The target is a ferritin-like domain-containing protein from Alphaproteobacteria, possibly a single domain of it. The site spans two helices and the short loop between them, and it is largely acidic.

Target sequence: MAKASTLKEYPTDLTKAEDHIKAVCERMRDYGKKVREAIDTTDEAGDADTADLFTAASRTADKDLWFMESHLE

Starting nanobody: EVQLVESGGGLVQAGGSLRLSCAASGSILSKHPNRWYRQAPGKQRELVASIRKSGGTSYVDSVKGRFTISRDNAENTLYLQMNSLKPEDTAVYYCWDRDLGDYVVEYWGQGTQVTVSS

Co-folded model of the target and the binder:
Amino acid sequence: MAKASTLKEYPTDLTKAEDHIKAVCERMRDYGKKVREAIDTTDEAGDADTADLFTAASRTADKDLWFMESHLE
Amino acid sequence: EVQLVESGGGLVQAGGSLRLSCAASGSILSKHPNRWYRQAPGKQRELVASIRKSGGTSYVDSVKGRFTISRDNAENTLYLQMNSLKPEDTAVYYCWDRDLGDYVVEYWGQGTQVTVSS
């Protein structure tokens, strides 16, 4: 019963958190690329308001990605 | 380093004309959408005119038929020809450029004052 549960027996908890953060970062990078494509597409269609909404979303995603990436050193 | 420098503002009587210029360095305007914005005292900055990478143009309703946005690609300069000026056109006019490299970046000039007196 001494092996039922200890923090030492879960060293992969930190690794699982890092893997989760990496997966989130990859999804955020993909989202960023799609949003930048939408900026260009909507601007060329003459919809400046929608292009500006996607620009704001892109900036927020970039800031969030920078924050998340700081946890992977 | 990207710089946008506006010029051509000044004081003009109603009905007059001005041509604003925006000289760009460090950025190639023809590869990006470019815009003119303006901000009147006590008001929020508003879009006035835009020119797309494709060359298509758009205008806010209040300036249609009076203002023309254009770009000289050889001089890397954005223009706003303003005709039939009205006192409500009084504002600081700003040049704008958006680069979609790895990250979106918007560049602004410092602005040029246009004052239309009656």

Residues are numbered sequentially along each chain, without an antibody numbering scheme. The target presents D40, D43, E44, D52 and D62, along with a hydrophobic I39 and the basic R36 and R59. At the start, the binder's CDR1 sits by D43, its CDR2 by E44, and its CDR3 reaches across both helices. All structures and outcomes here come from computation, not experiment. Each variant is made from the incumbent, the best design so far, and compared with it.

## Variant 1: CDR2 and CDR3

For the R52→S/S58→Y/D102→Y variant, the interface is predicted to bind better, and this becomes the incumbent. Binder R52 lay against target D43, E44 and G46 without a salt bridge; serine hydrogen-bonds to E44. Binder position 58, previously idle, now hydrogen-bonds to the E44 backbone and rests on A45 and G46. Position 102 keeps its backbone bond to target R36. The new CDR2 contacts plausibly explain the gain, though no substitution is isolated.

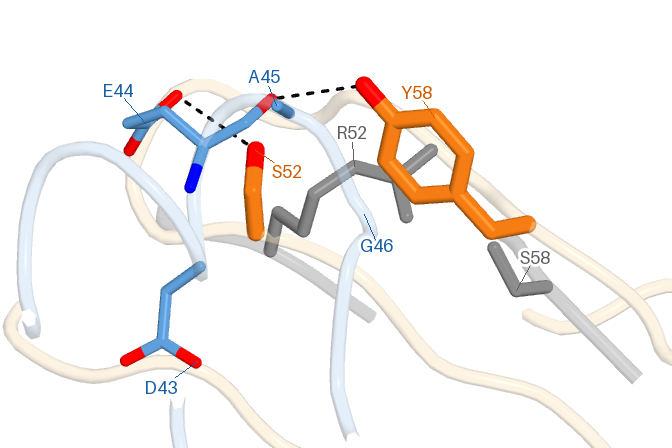
R52→S/S58→Y beside target D43, E44, A45 and G46, with old side chains gray, new ones orange and target residues blue. The close-ups each come from a single predicted structure, whose polar contacts are dashed; some don't hold up in repeat predictions, and the text doesn't count them.

## Variant 2: position 102

With Y102→F introduced, predicted affinity holds about steady, and the incumbent stays. Either residue bonds to target R36 through its backbone, so the tyrosine hydroxyl appears dispensable.

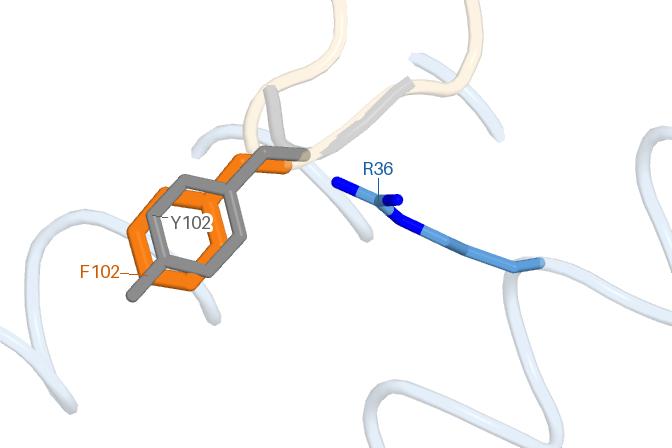
Y102→F beside target R36.

## Variant 3: positions 35, 98 and 102

Swap in R35→W/R98→K/Y102→H and the model gives a far weaker binder, with no reliable pose. In the incumbent, R35 of CDR1 and R98 of CDR3 each form salt bridges with target D43 and D52. Tryptophan removes a charge, and lysine lacks arginine's broad hydrogen-bonding head. Disrupting this cluster is the likeliest cause.

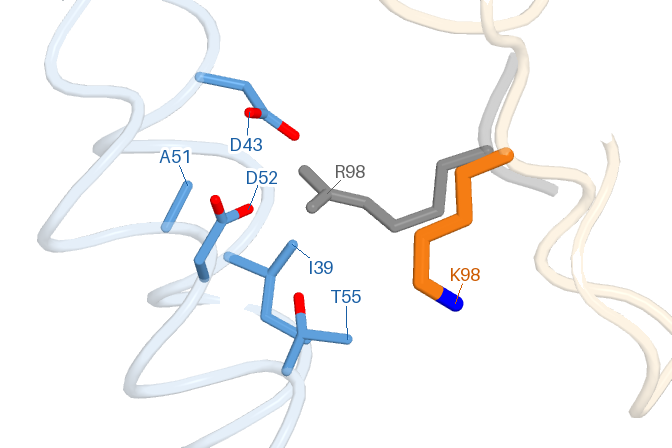
R98→K, overlaid on the earlier pose, with target I39, D43, A51, D52 and T55.

## Variant 4: positions 35, 98 and 101

In the R35→N/R98→Y/G101→E variant, the computed interaction is greatly weakened, and no convincing complex forms. Both arginines become neutral, while a glutamate replaces the glycine whose backbone bonded to target R36. The shift in charge probably suits this acidic surface poorly.

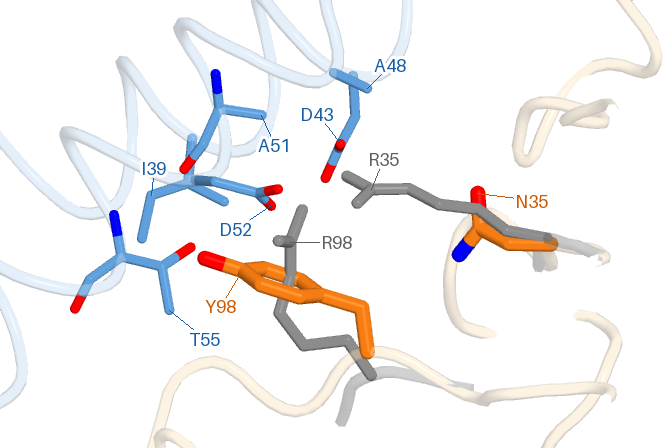
R98→Y/R35→N, overlaid on the earlier pose, with target I39, D43, A48, A51, D52 and T55.

## Variant 5: position 33

For P33→H, the model predicts better binding, and the substitution is carried forward. Proline in CDR1 simply leaned on target D43. Histidine keeps that contact, extends to E44 and hydrogen-bonds to D40, a sensible role for a polar ring among carboxylates. Binder R98 also settles against I39 and D43, and L100 against D40, although Y102 loses its backbone bond to R36.

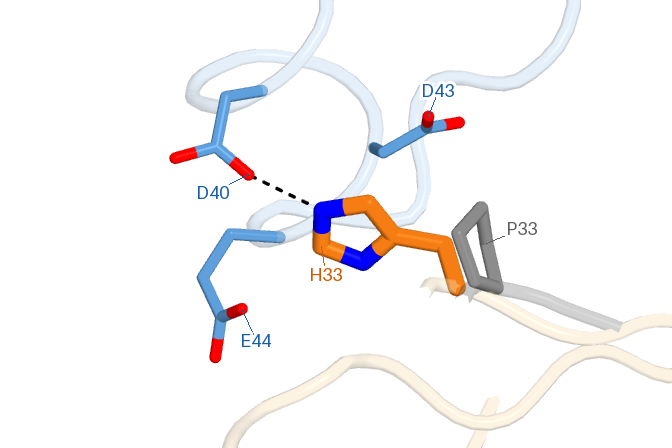
P33→H beside target D40, D43 and E44.

## Variant 6: positions 52, 105 and 106

With S52→N/V105→N/E106→V introduced, predicted affinity falls sharply and the pose becomes uncertain. Binder S52 bonded to target E44, V105 only grazed R59, and E106 formed a salt bridge with R59. Losing that bridge or enlarging position 52 could each be responsible.

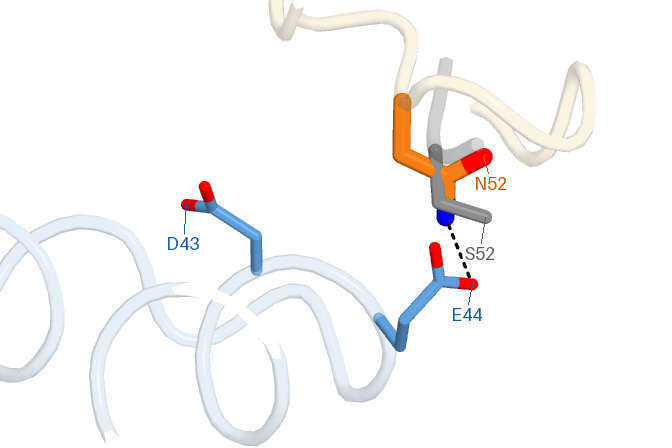
S52→N beside target D43 and E44.

## Variant 7: position 33

Put in H33→T and the design is expected to be a weaker binder. Threonine hydrogen-bonds to target D43 but no longer reaches D40 or E44, and the packing that binder R98 and L100 gained with histidine disappears. A short polar side chain seems only a partial replacement.

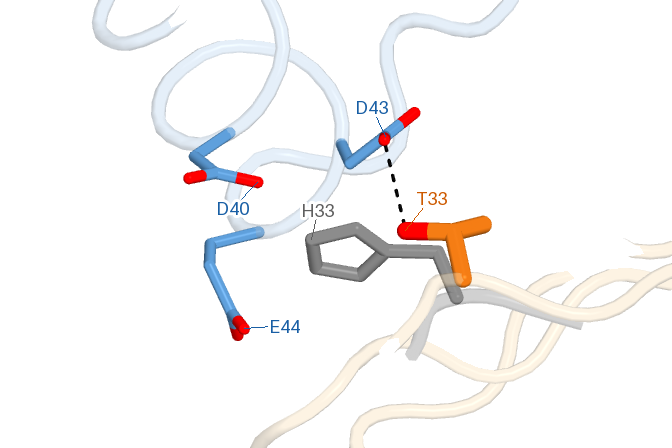
H33→T beside target D40, D43 and E44.

## Variant 8: position 33

In the H33→I variant, the modelled interaction is much weakened. Isoleucine touches only target D43, and the same R98 and L100 packing goes. Binder R98 now leans on T55 and Y102 regains its bond to R36, without making up the loss. A hydrocarbon beside carboxylates probably shields them from water while offering no hydrogen bond.

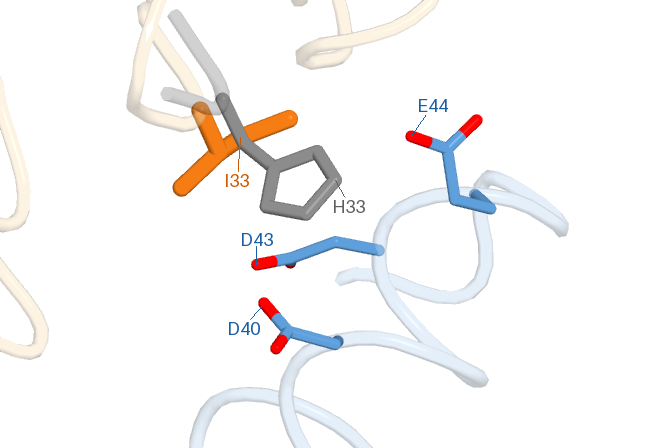
H33→I beside target D40, D43 and E44.

## Variant 9: positions 33, 58 and 102

For H33→V/Y58→S/Y102→D, binding is predicted to be far worse, with no trustworthy pose. This removes the histidine that bonded to target D40 and the tyrosine that covered A45 and G46. Binder Y102 scarcely met R36, so I suspect the first two substitutions more.

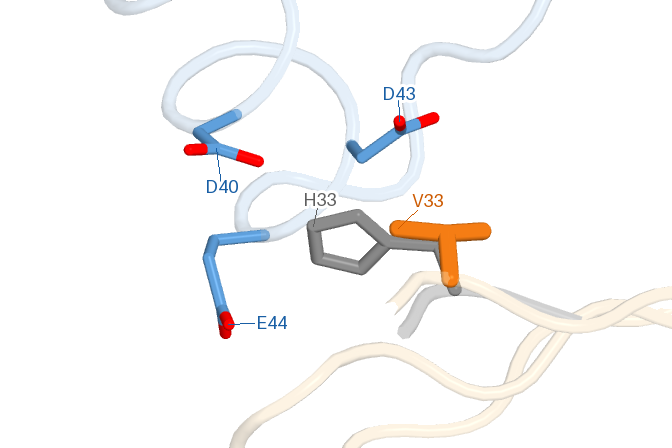
H33→V beside target D40, D43 and E44.

## Variant 10: positions 35, 52 and 102

With R35→K/S52→D/Y102→N introduced, computed affinity drops steeply and the binder cannot be placed reliably. Lysine may fail to span target D43 and D52 as arginine does, while the binder's new aspartate would face E44, setting acid against acid. The effects cannot be separated.

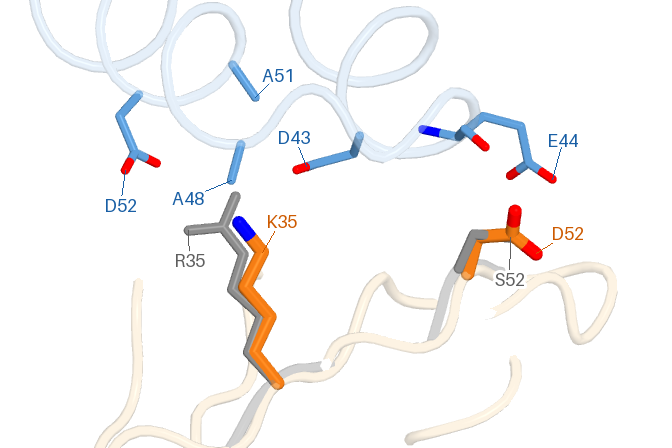
R35→K/S52→D, overlaid on the earlier pose, with target D43, E44, A48, A51 and D52.

## Variant 11: position 33

Swap in H33→V alone and the prediction is a far weaker binder. Like isoleucine, valine contacts only target D43, and binder R98 and L100 lose packing. It could therefore account for much of variant 9's decline. Threonine, similar in shape, costs less, which suggests that hydrogen bonding matters here.

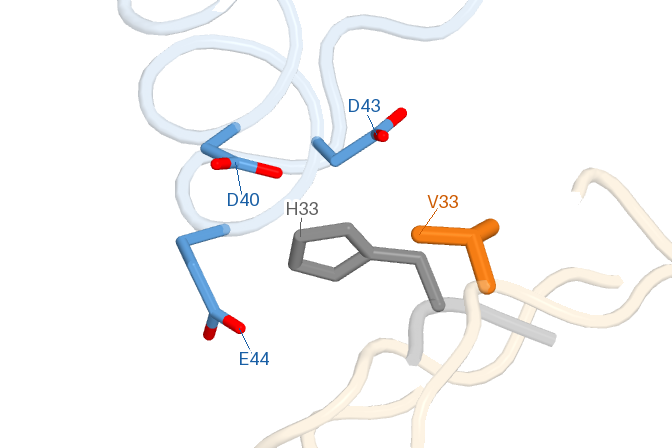
H33→V beside target D40, D43 and E44.

## Variant 12: position 106

In the E106→D variant, the predicted interaction is strengthened, making it the new incumbent. The CDR3 glutamate paired with target R59 but also came close to target D52. The shorter aspartate keeps the salt bridge without that approach, probably relieving repulsion. Binder R98 trades packing on D43 for T55, and V104 moves off R36.

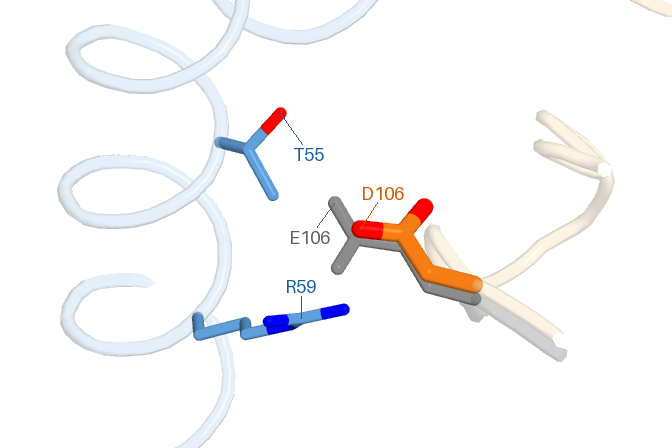
E106→D beside target T55 and R59.

## Variant 13: position 35

For R35→V, the interface is predicted to bind far worse, and no dependable pose remains. Valine is too short and too nonpolar to replace the salt bridges to target D43 and D52, and arginine also lay against A48. This substitution on its own shows how heavily the modelled complex relies on binder R35.

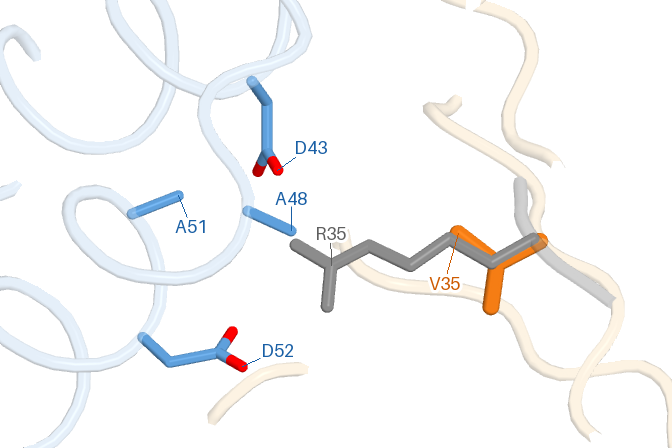
R35→V, overlaid on the earlier pose, with target D43, A48, A51 and D52.

## Variant 14: positions 52, 98 and 100

With S52→H/R98→N/L100→R introduced, expected affinity falls a long way, leaving the pose unresolved. Asparagine cannot reproduce binder R98's salt bridges, and an arginine at 100, where leucine covered target I39 and D40, does not rescue the design. Placement of charge may matter more than its total, though histidine at 52 could also contribute.

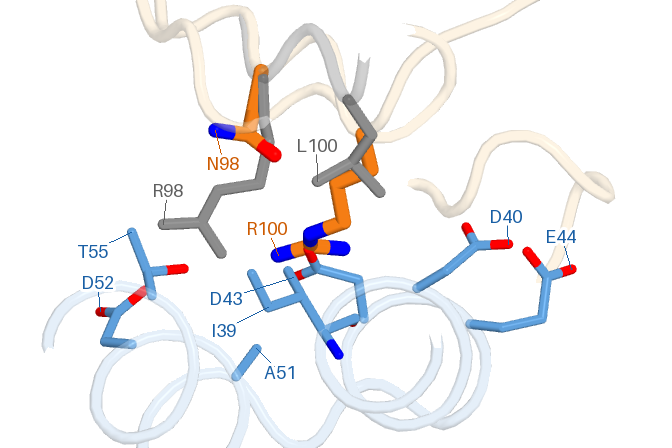
L100→R/R98→N, overlaid on the earlier pose, with target I39, D40, D43, E44, A51, D52 and T55.

## Variant 15: positions 52, 58 and 106

Bring in S52→R/Y58→S/D106→E and the modelled binder is far weaker. All three are reversions. Binder R52 contacts target D43, E44 and G46, again without a salt bridge, while binder S58 hardly reaches G46 and S54 loses its backbone bond to E44. E106 returns to the vicinity of target D52. Y102 is still present, so it cannot sustain the gains by itself.

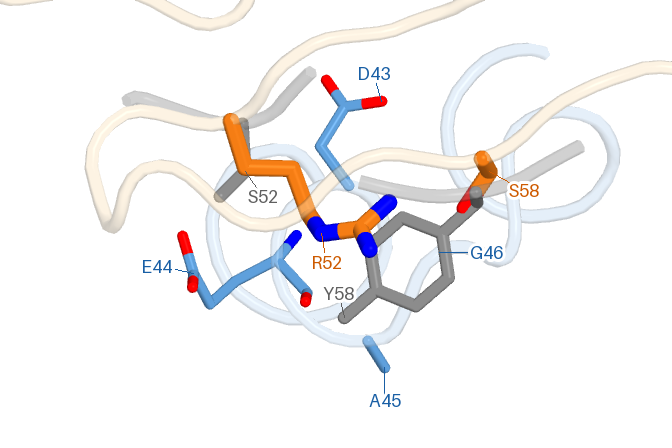
S52→R/Y58→S beside target D43, E44, A45 and G46.

## Variant 16: positions 52, 101 and 102

In the S52→G/G101→F/Y102→F variant, the computed interaction is roughly preserved, and the incumbent stays. Glycine gives up serine's bond to target E44, but binder K53 gains a backbone bond there, perhaps compensating. F101 makes no lasting contact, and F102 keeps the backbone bond to R36. Small size at 52 may count for more than the hydroxyl.

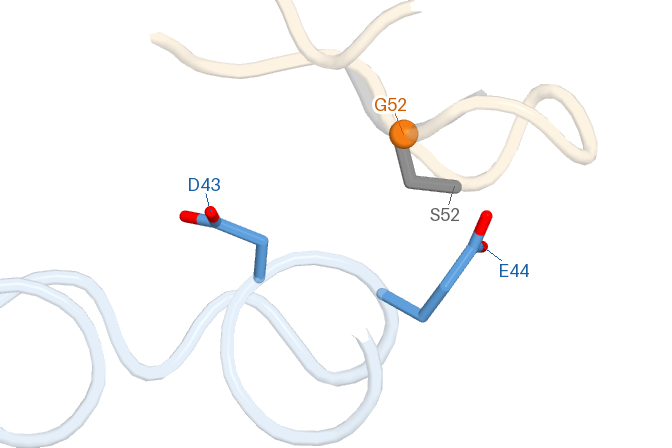
S52→G beside target D43 and E44.

## Variant 17: positions 52, 53 and 58

For S52→Y/K53→G/Y58→W, predicted binding is far worse, with no credible pose. Glycine removes binder K53's salt bridge to target D40, and bulkier rings replace the residues that fitted around E44, A45 and G46. Both crowding and lost charge are plausible causes.

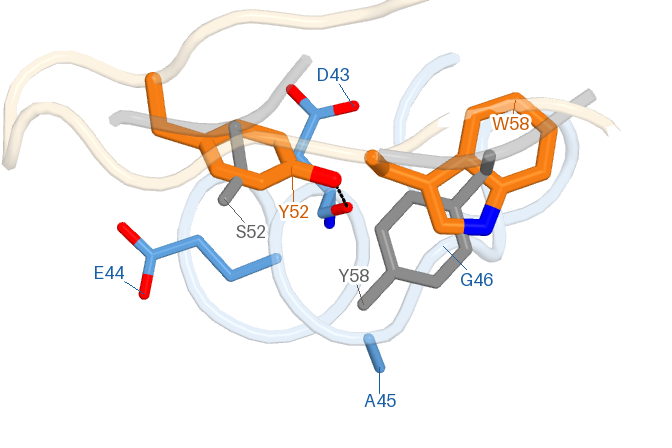
S52→Y/Y58→W beside target D43, E44, A45 and G46.

## Variant 18: positions 54, 100 and 104

With S54→N/L100→D/V104→Y introduced, modelled affinity falls heavily and the docking is no longer well defined. Binder S54 hydrogen-bonded to target E44, L100 covered I39 and D40, and V104 sat on I39 and T55. Aspartate would put a charge against a hydrophobe and another acid, and tyrosine may be too large, but neither is tested alone.

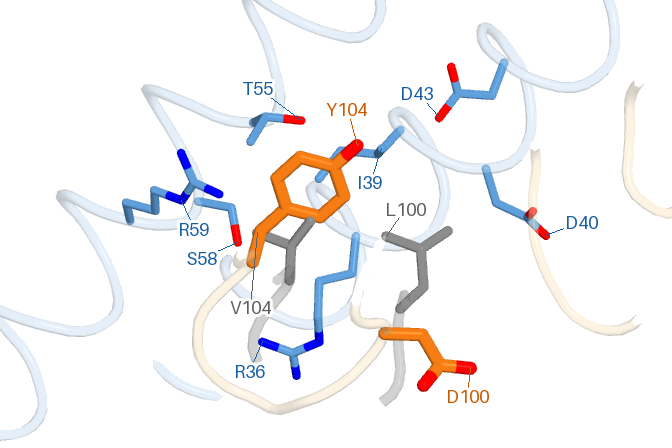
V104→Y/L100→D, overlaid on the earlier pose, with target R36, I39, D40, D43, T55, S58 and R59.

## The resulting design

The best design is variant 12, carrying P33→H/R52→S/S58→Y/D102→Y/E106→D. It is predicted to bind far better than the start, with moderate confidence in the modelled interface.

Final sequence: EVQLVESGGGLVQAGGSLRLSCAASGSILSKHHNRWYRQAPGKQRELVASISKSGGTYYVDSVKGRFTISRDNAENTLYLQMNSLKPEDTAVYYCWDRDLGYYVVDYWGQGTQVTVSS

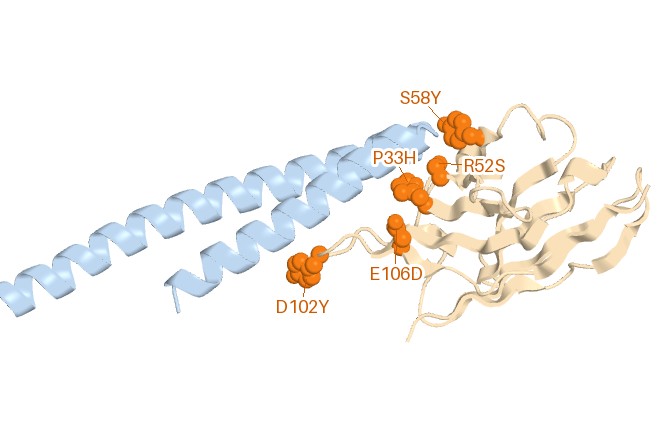
The final complex, with the target pale blue, the binder pale orange and side chains that differ from the start as orange spheres.

The predictions favor arginines at binder positions 35 and 98, facing target D43 and D52, though only R35 is tested alone. At 33 they favor histidine, which reaches target D40, and at 106 an aspartate, which pairs with R59 while staying clear of target D52.

On less direct evidence, they favor a small residue at binder position 52, tyrosine at 58 over the target's A45 and G46, and keeping K53 and S54 against D40 and E44. Binder L100 and V104 supply compact hydrophobic cover for target I39. Position 102 binds through its backbone and accepts tyrosine or phenylalanine.

The predictions argue against replacing the central arginines and against branched hydrocarbons at 33. More tentatively, they disfavor bulk at binder position 52 and any acid brought close to the target's carboxylates.